The target is a transcriptional repressor from Bacillota, possibly a single domain of it.

Target sequence: MDTDNLKNMLIEADIRPTFQRLKILEYLNLNHTHPTVDEIYINLCPIIPTLSKTTVYNTLKSFVKANIVDEIKIENTEIRYDIITEPHGHFKCKKCGTIYNFHFPYNLVDSEDLKDFEIDSKNIYLSGTCPKCQDADI

Starting minibinder sequence: MSELLRELYQLLDEARQLGSWEAVEENAEYFESRMEQLLEIAKGQPEDYAEALSLLAQINAAIDRGYEAHMAEMKSRRKRNQ

The predicted pose of the binder on its target:
Amino acid sequence: MDTDNLKNMLIEADIRPTFQRLKILEYLNLNHTHPTVDEIYINLCPIIPTLSKTTVYNTLKSFVKANIVDEIKIENTEIRYDIITEPHGHFKCKKCGTIYNFHFPYNLVDSEDLKDFEIDSKNIYLSGTCPKCQDADI
Amino acid sequence: MSELLRELYQLLDEARQLGSWEAVEENAEYFESRMEQLLEIAKGQPEDYAEALSLLAQINAAIDRGYEAHMAEMKSRRKRNQ
């Protein structure tokens, strides 16, 4: 997604597209690493000397409220963020802590127990041991 | 002392006087705008540029003390509710 599309996402959500807000959203769009506030700050502060953690935090809250960004709360740890583009799931490795993205068909979680329910969002959270950590057992 | 550095020191004093998260939140865009304006001026004054960057970092640190206190308070509330 290019910068003009990101700017339009903010405008359509009634968020003034300041330079700092665009850079935060751009960072999330280019880096699917599920960063925390501190991680976003440390990677952007070299190119935005006026950036504060306060600004990053407040910006992310506005993005979450506008459904542009998801808050990811896996195992009640520090909050992580991801841009909303399509339904996807998260796998956390219990050994190394790495979070992996995966995509799933929107109809994957359909249940007769939810018949006639209006579903606004679908999220899948998994935990286990990643291939790298399984190989390291050798 | 240059006018740039005087304004940066004044802005630092203002940031240090923020006594609550509500004050930080309410004034965050003001500080962002002023710091960006002063950074542009600093780019045109190479003799003061390094000190201007140091002052900008101190202003950010002052603002972020409110953020850190807010996050600590929120964590404490979660413990009490459990």

All structures and outcomes here are computed rather than measured, with each effect drawn from a comparison of predicted interfaces.

Candidate 1 makes the mutation L53Y in helix 3 of the starting binder, our first reference. For this variant, we'd expect binding on par with the reference's. L53 rests against the target's P49, and the tyrosine does the same. Its ring and hydroxyl find no new partner, so the extra bulk seems to add little. L53 stays.

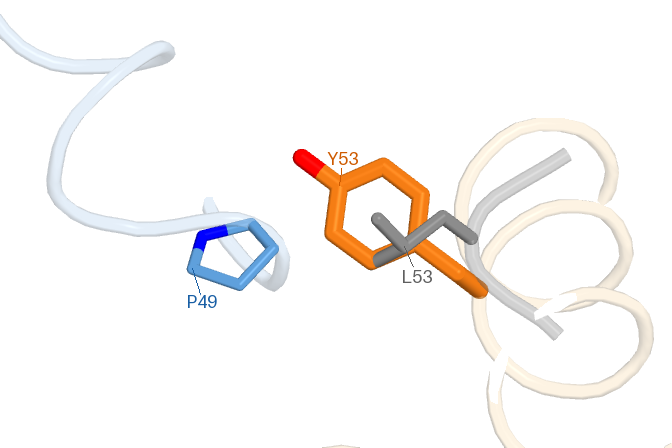
L53Y beside the target's P49, with the old side chain in gray, the new one in orange and the target residue in blue. These views use one predicted model apiece and draw its polar contacts as dashes; some don't hold up in repeat predictions, and the text doesn't count them.

Candidate 2 is Y67M, also in helix 3. Predicted binding after this mutation is weaker. Y67 lies against the target's V37, K53, T54 and Y57. Methionine keeps all of these except V37, which the binder's M71 picks up. Much the same surface is covered, so the cost may come from a slender, flexible chain filling the space less snugly than the ring. Y67 is kept.

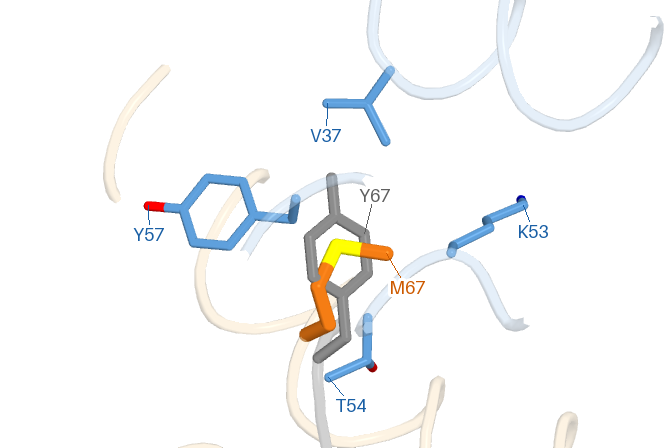
Y67M among the target's V37, K53, T54 and Y57.

Candidate 3 is L39Y, in helix 2 of the binder, and it is predicted to strengthen binding to the target. Leucine and tyrosine both sit against P49 and T50 in a target loop, so no new partner accounts for the gain. Aromatic rings often stack well on proline, and the tyrosine may cover this loop more fully. The L39Y variant becomes the reference.

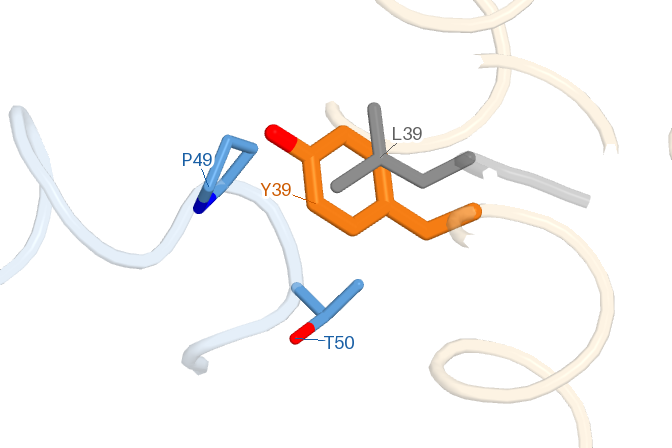
L39Y next to the target's P49 and T50.

Candidate 4 is Y67R. In silico, its affinity declines sharply relative to the reference. Where the tyrosine nestles among the target's V37, K53, T54 and Y57, the arginine variant cannot be placed reliably on the target, leaving no new contacts to read. A positive charge is plausibly a poor match for a largely nonpolar patch beside K53. The mutation is dropped.

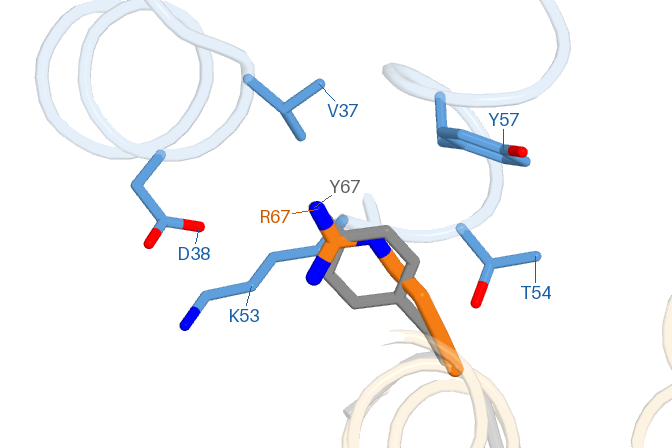
Y67R with the target's V37, D38, K53, T54 and Y57.

Candidate 5 is E25Q, in helix 2. In terms of binding the target, it is expected to make the binder superior to the reference. E25 only grazes the target's N58, whereas Q25 forms a hydrogen bond with it. An amide can both donate and accept, which may make it a better partner for asparagine than a carboxylate is. The gain comes even though the binder's H70 loses its hydrogen bond and packing with the target's Y57. Q25 joins Y39 in the reference.

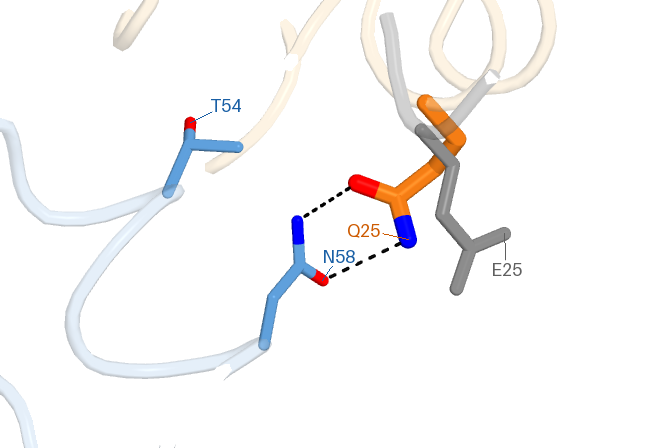
E25Q near the target's T54 and N58.

Candidate 6 is W21I, in helix 2. For this variant, we'd expect binding to be far weaker than the reference's. The broad indole of W21 lies across T54 and Y57 on a target helix, while isoleucine makes no lasting contact with the target, probably because it is too short. The binder's E68 no longer sits near the like-charged target D38, but any relief is evidently outweighed. W21 stays.

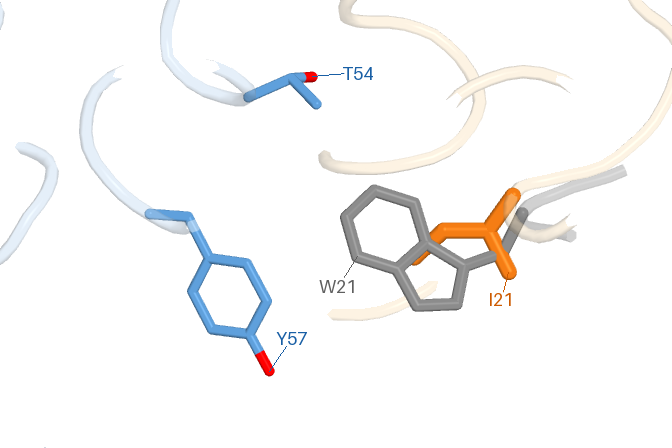
W21I alongside the target's T54 and Y57.

Candidate 7 is D64L, in helix 3. Modelled binding after this mutation is much weaker. D64 tucks against the target's S52 and K53 and hydrogen-bonds to the backbone of K53 and T54, as well as to the T54 side chain. This resembles a carboxylate capping the exposed NH groups at the start of a helix. Leucine cannot accept hydrogen bonds, which may be why no trustworthy bound arrangement emerges. D64 is retained.

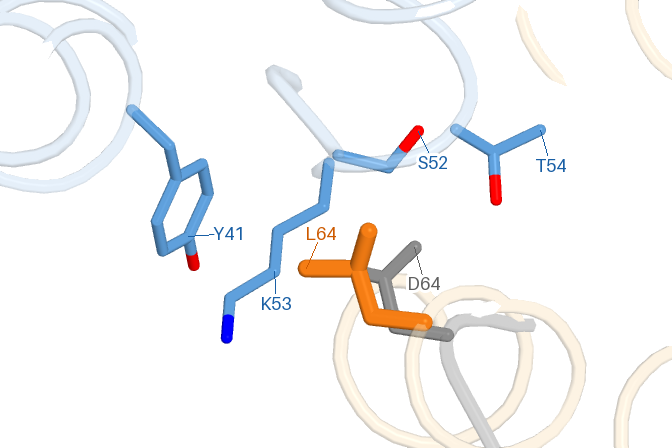
D64L, laid onto the earlier design's pose, with the target's Y41, S52, K53 and T54.

Candidate 8 is M35K, in helix 2, a mutation computed to strengthen binding to the target. M35 leans on the target's T50. Lysine preserves that contact and adds a hydrogen bond to the T50 backbone, so a long nonpolar stem ending in a donor appears to suit the site. Elsewhere, the binder's E32 gains a hydrogen bond and packing with the target's T55, which may contribute, while the binder's V24 loses touch with the target's T54. The reference now carries Q25, K35 and Y39.

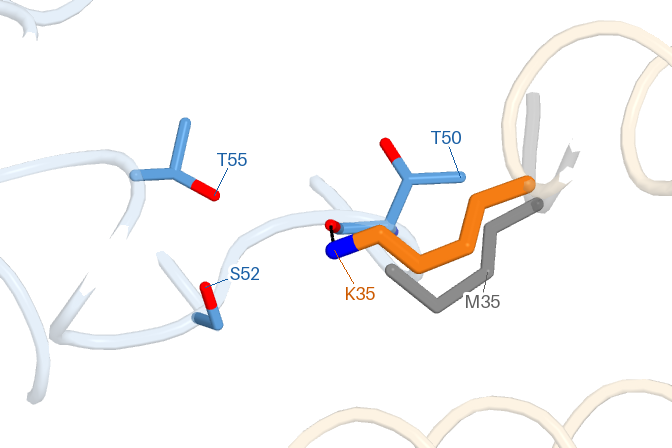
M35K with the target's T50, S52 and T55.

Candidate 9 is E68D, in helix 3. In silico, its affinity is on par with the reference. E68 forms a salt bridge with the target's K53 but also lies near the target's negative D38. The shorter aspartate keeps the bridge and avoids D38. With no net benefit, that repulsion seems minor. The reference keeps E68.

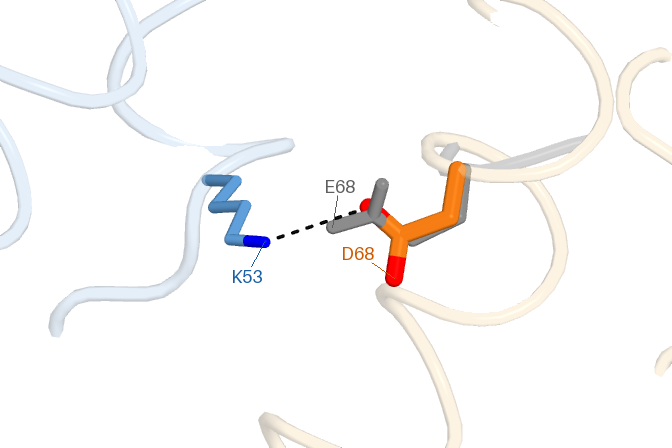
E68D beside the target's K53.

Candidate 10 is L56F, in helix 3. As far as binding goes, it is predicted to leave the binder level with the reference. L56 just brushes the target's P49, while phenylalanine settles against the neighbouring T50. The binder's E36 meanwhile stops packing there, so one contact may simply replace another. L56F is not carried forward.

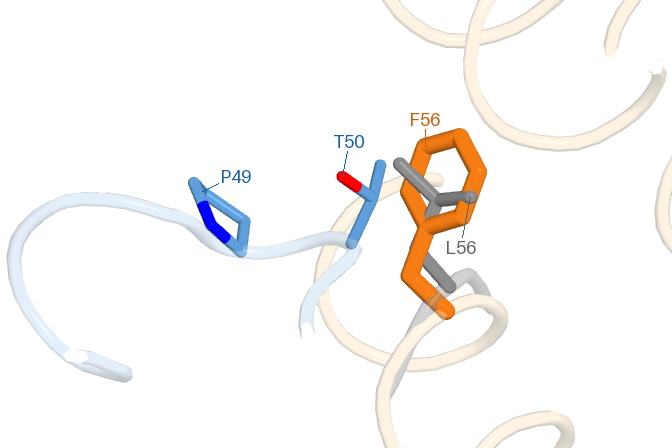
L56F near the target's P49 and T50.

Candidate 11 is K35Q. For this variant, we'd expect weaker binding than the reference's. Glutamine still touches the target's T50, but the lysine's hydrogen bond to that residue's backbone is gone. Although glutamine has a donor group, it is shorter and uncharged, and it may not reach the carbonyl at a useful angle. K35 stays.

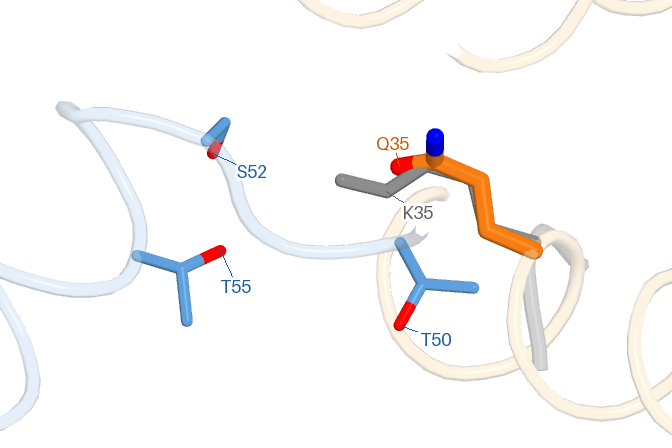
K35Q alongside the target's T50, S52 and T55.

Candidate 12 is N60L, in helix 3. Computed binding after this mutation is far weaker. N60 hydrogen-bonds to the backbone of the target's P49 and L51 and rests on S52. With leucine, the binder has no dependable placement on the target. The side chains are similar in size, which points to the amide's pairing with the loop backbone as the likely requirement. The reference is unchanged.

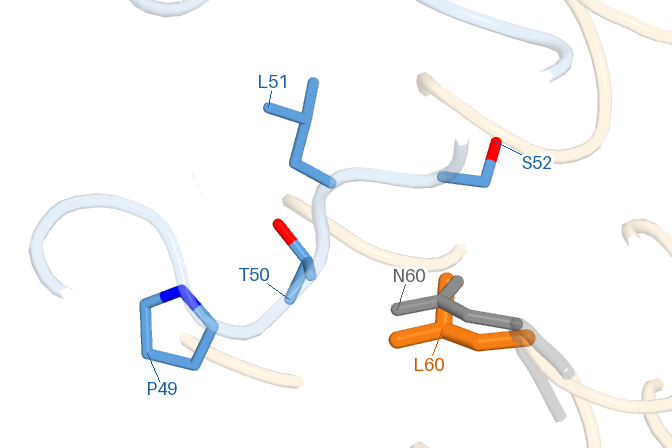
N60L with the target's P49, T50, L51 and S52.

Candidate 13 is Y67L, which is predicted to leave binding to the target about as it is. In this reference, Y67 contacts the target's V37, K53 and Y57, and leucine keeps K53 and Y57. The binder's H70 regains its hydrogen bond and packing with Y57, and its R78 bonds to the backbone of the target's T77. Against that, the binder's E32 and Q82 stop packing against the target's T55 and N76, respectively.

These shifts may cancel out. Leucine and methionine both give up V37, so that loss alone cannot explain their different outcomes. Branched shape could matter, but the two are also tested on different references. Y67 remains.

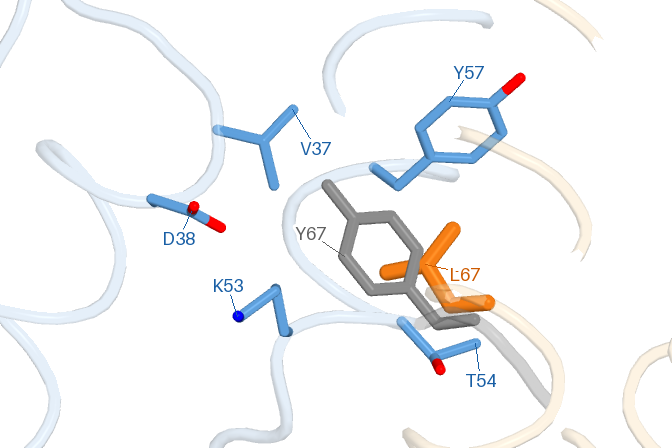
Y67L among the target's V37, D38, K53, T54 and Y57.

Candidate 14 repeats D64L, now with K35 present. In silico, affinity again falls far below the reference's. The aspartate's hydrogen bonds to the target's K53 and T54 are beyond leucine's chemistry, and the variant's position on the target is once more uncertain. The added bond from K35 apparently cannot compensate. D64 stays.

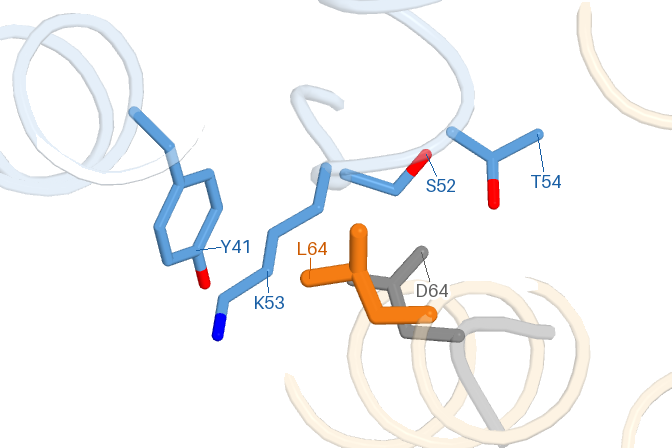
D64L, overlaid on the earlier design's pose, beside the target's Y41, S52, K53 and T54.

Candidate 15 is K35H. In terms of binding the target, it is expected to make the binder greatly inferior to the reference. Histidine stays against the target's T50 but loses the backbone hydrogen bond. The binder also loses E32's hydrogen bond to target T55, E36's packing with target T50 and L53's with target P49, although its N60 gains a bond to the T50 backbone. The short, rigid ring may unsettle the surrounding fit, which would explain a larger cost than glutamine's. K35 is retained.

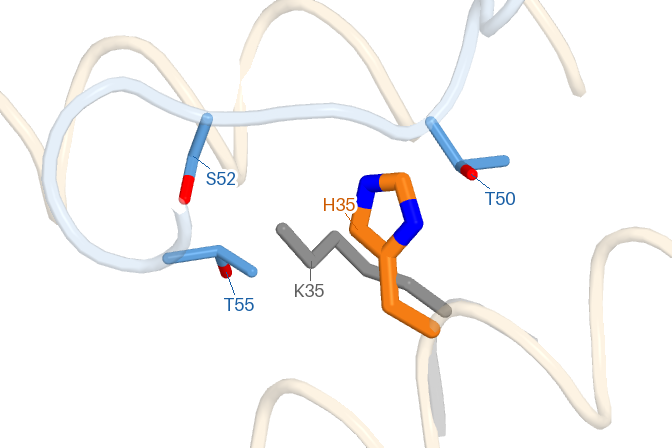
K35H near the target's T50, S52 and T55.

Candidate 16 is E36L, in helix 2. For this variant, we'd expect binding to be about equal to the reference's. E36 hydrogen-bonds to the target's Q20 and T50 and also lies against T50. Leucine keeps only the packing, while the binder's E32 takes up a hydrogen bond to Q20, perhaps offsetting the loss. E36 stays.

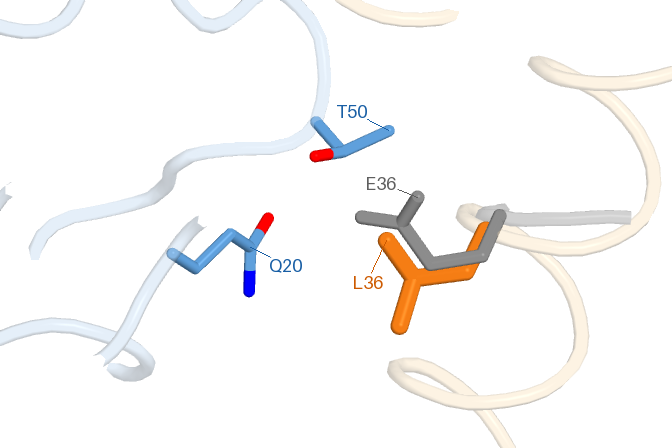
E36L with the target's Q20 and T50.

The best design overall is candidate 8, which carries E25Q, M35K and L39Y. It is predicted to bind far better than the start, and its interface is modelled with confidence.

Final sequence: MSELLRELYQLLDEARQLGSWEAVQENAEYFESRKEQLYEIAKGQPEDYAEALSLLAQINAAIDRGYEAHMAEMKSRRKRNQ

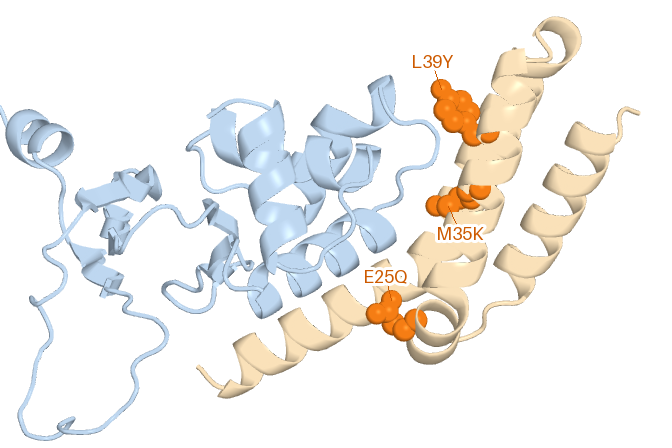
The whole final complex, with the target in pale blue, the binder in pale orange and the side chains that differ from the start as orange spheres.

The predictions favor a binder that meets the target's backbone from P49 to T54 with well-placed polar groups: an amide at binder position 60, a carboxylate at 64 and a long, charged donor at 35. Leucine at 60 or 64 is very costly. At 35, lysine outranks methionine and glutamine, and is far ahead of histidine. At 25, facing the target's N58, neutral glutamine is preferred to glutamate.

Around these hydrogen bonds, the predictions favor broad packing surfaces, with tryptophan at binder position 21 over the target's T54 and Y57, and tyrosine at 39 over its P49 and T50. Shrinking 21 to isoleucine is best avoided. Position 67 accepts tyrosine or leucine against the target's K53 and Y57, whereas methionine fares worse and arginine far worse. Binder positions 36, 53, 56 and 68 look more forgiving, since the one mutation tried at each leaves predicted binding about the same.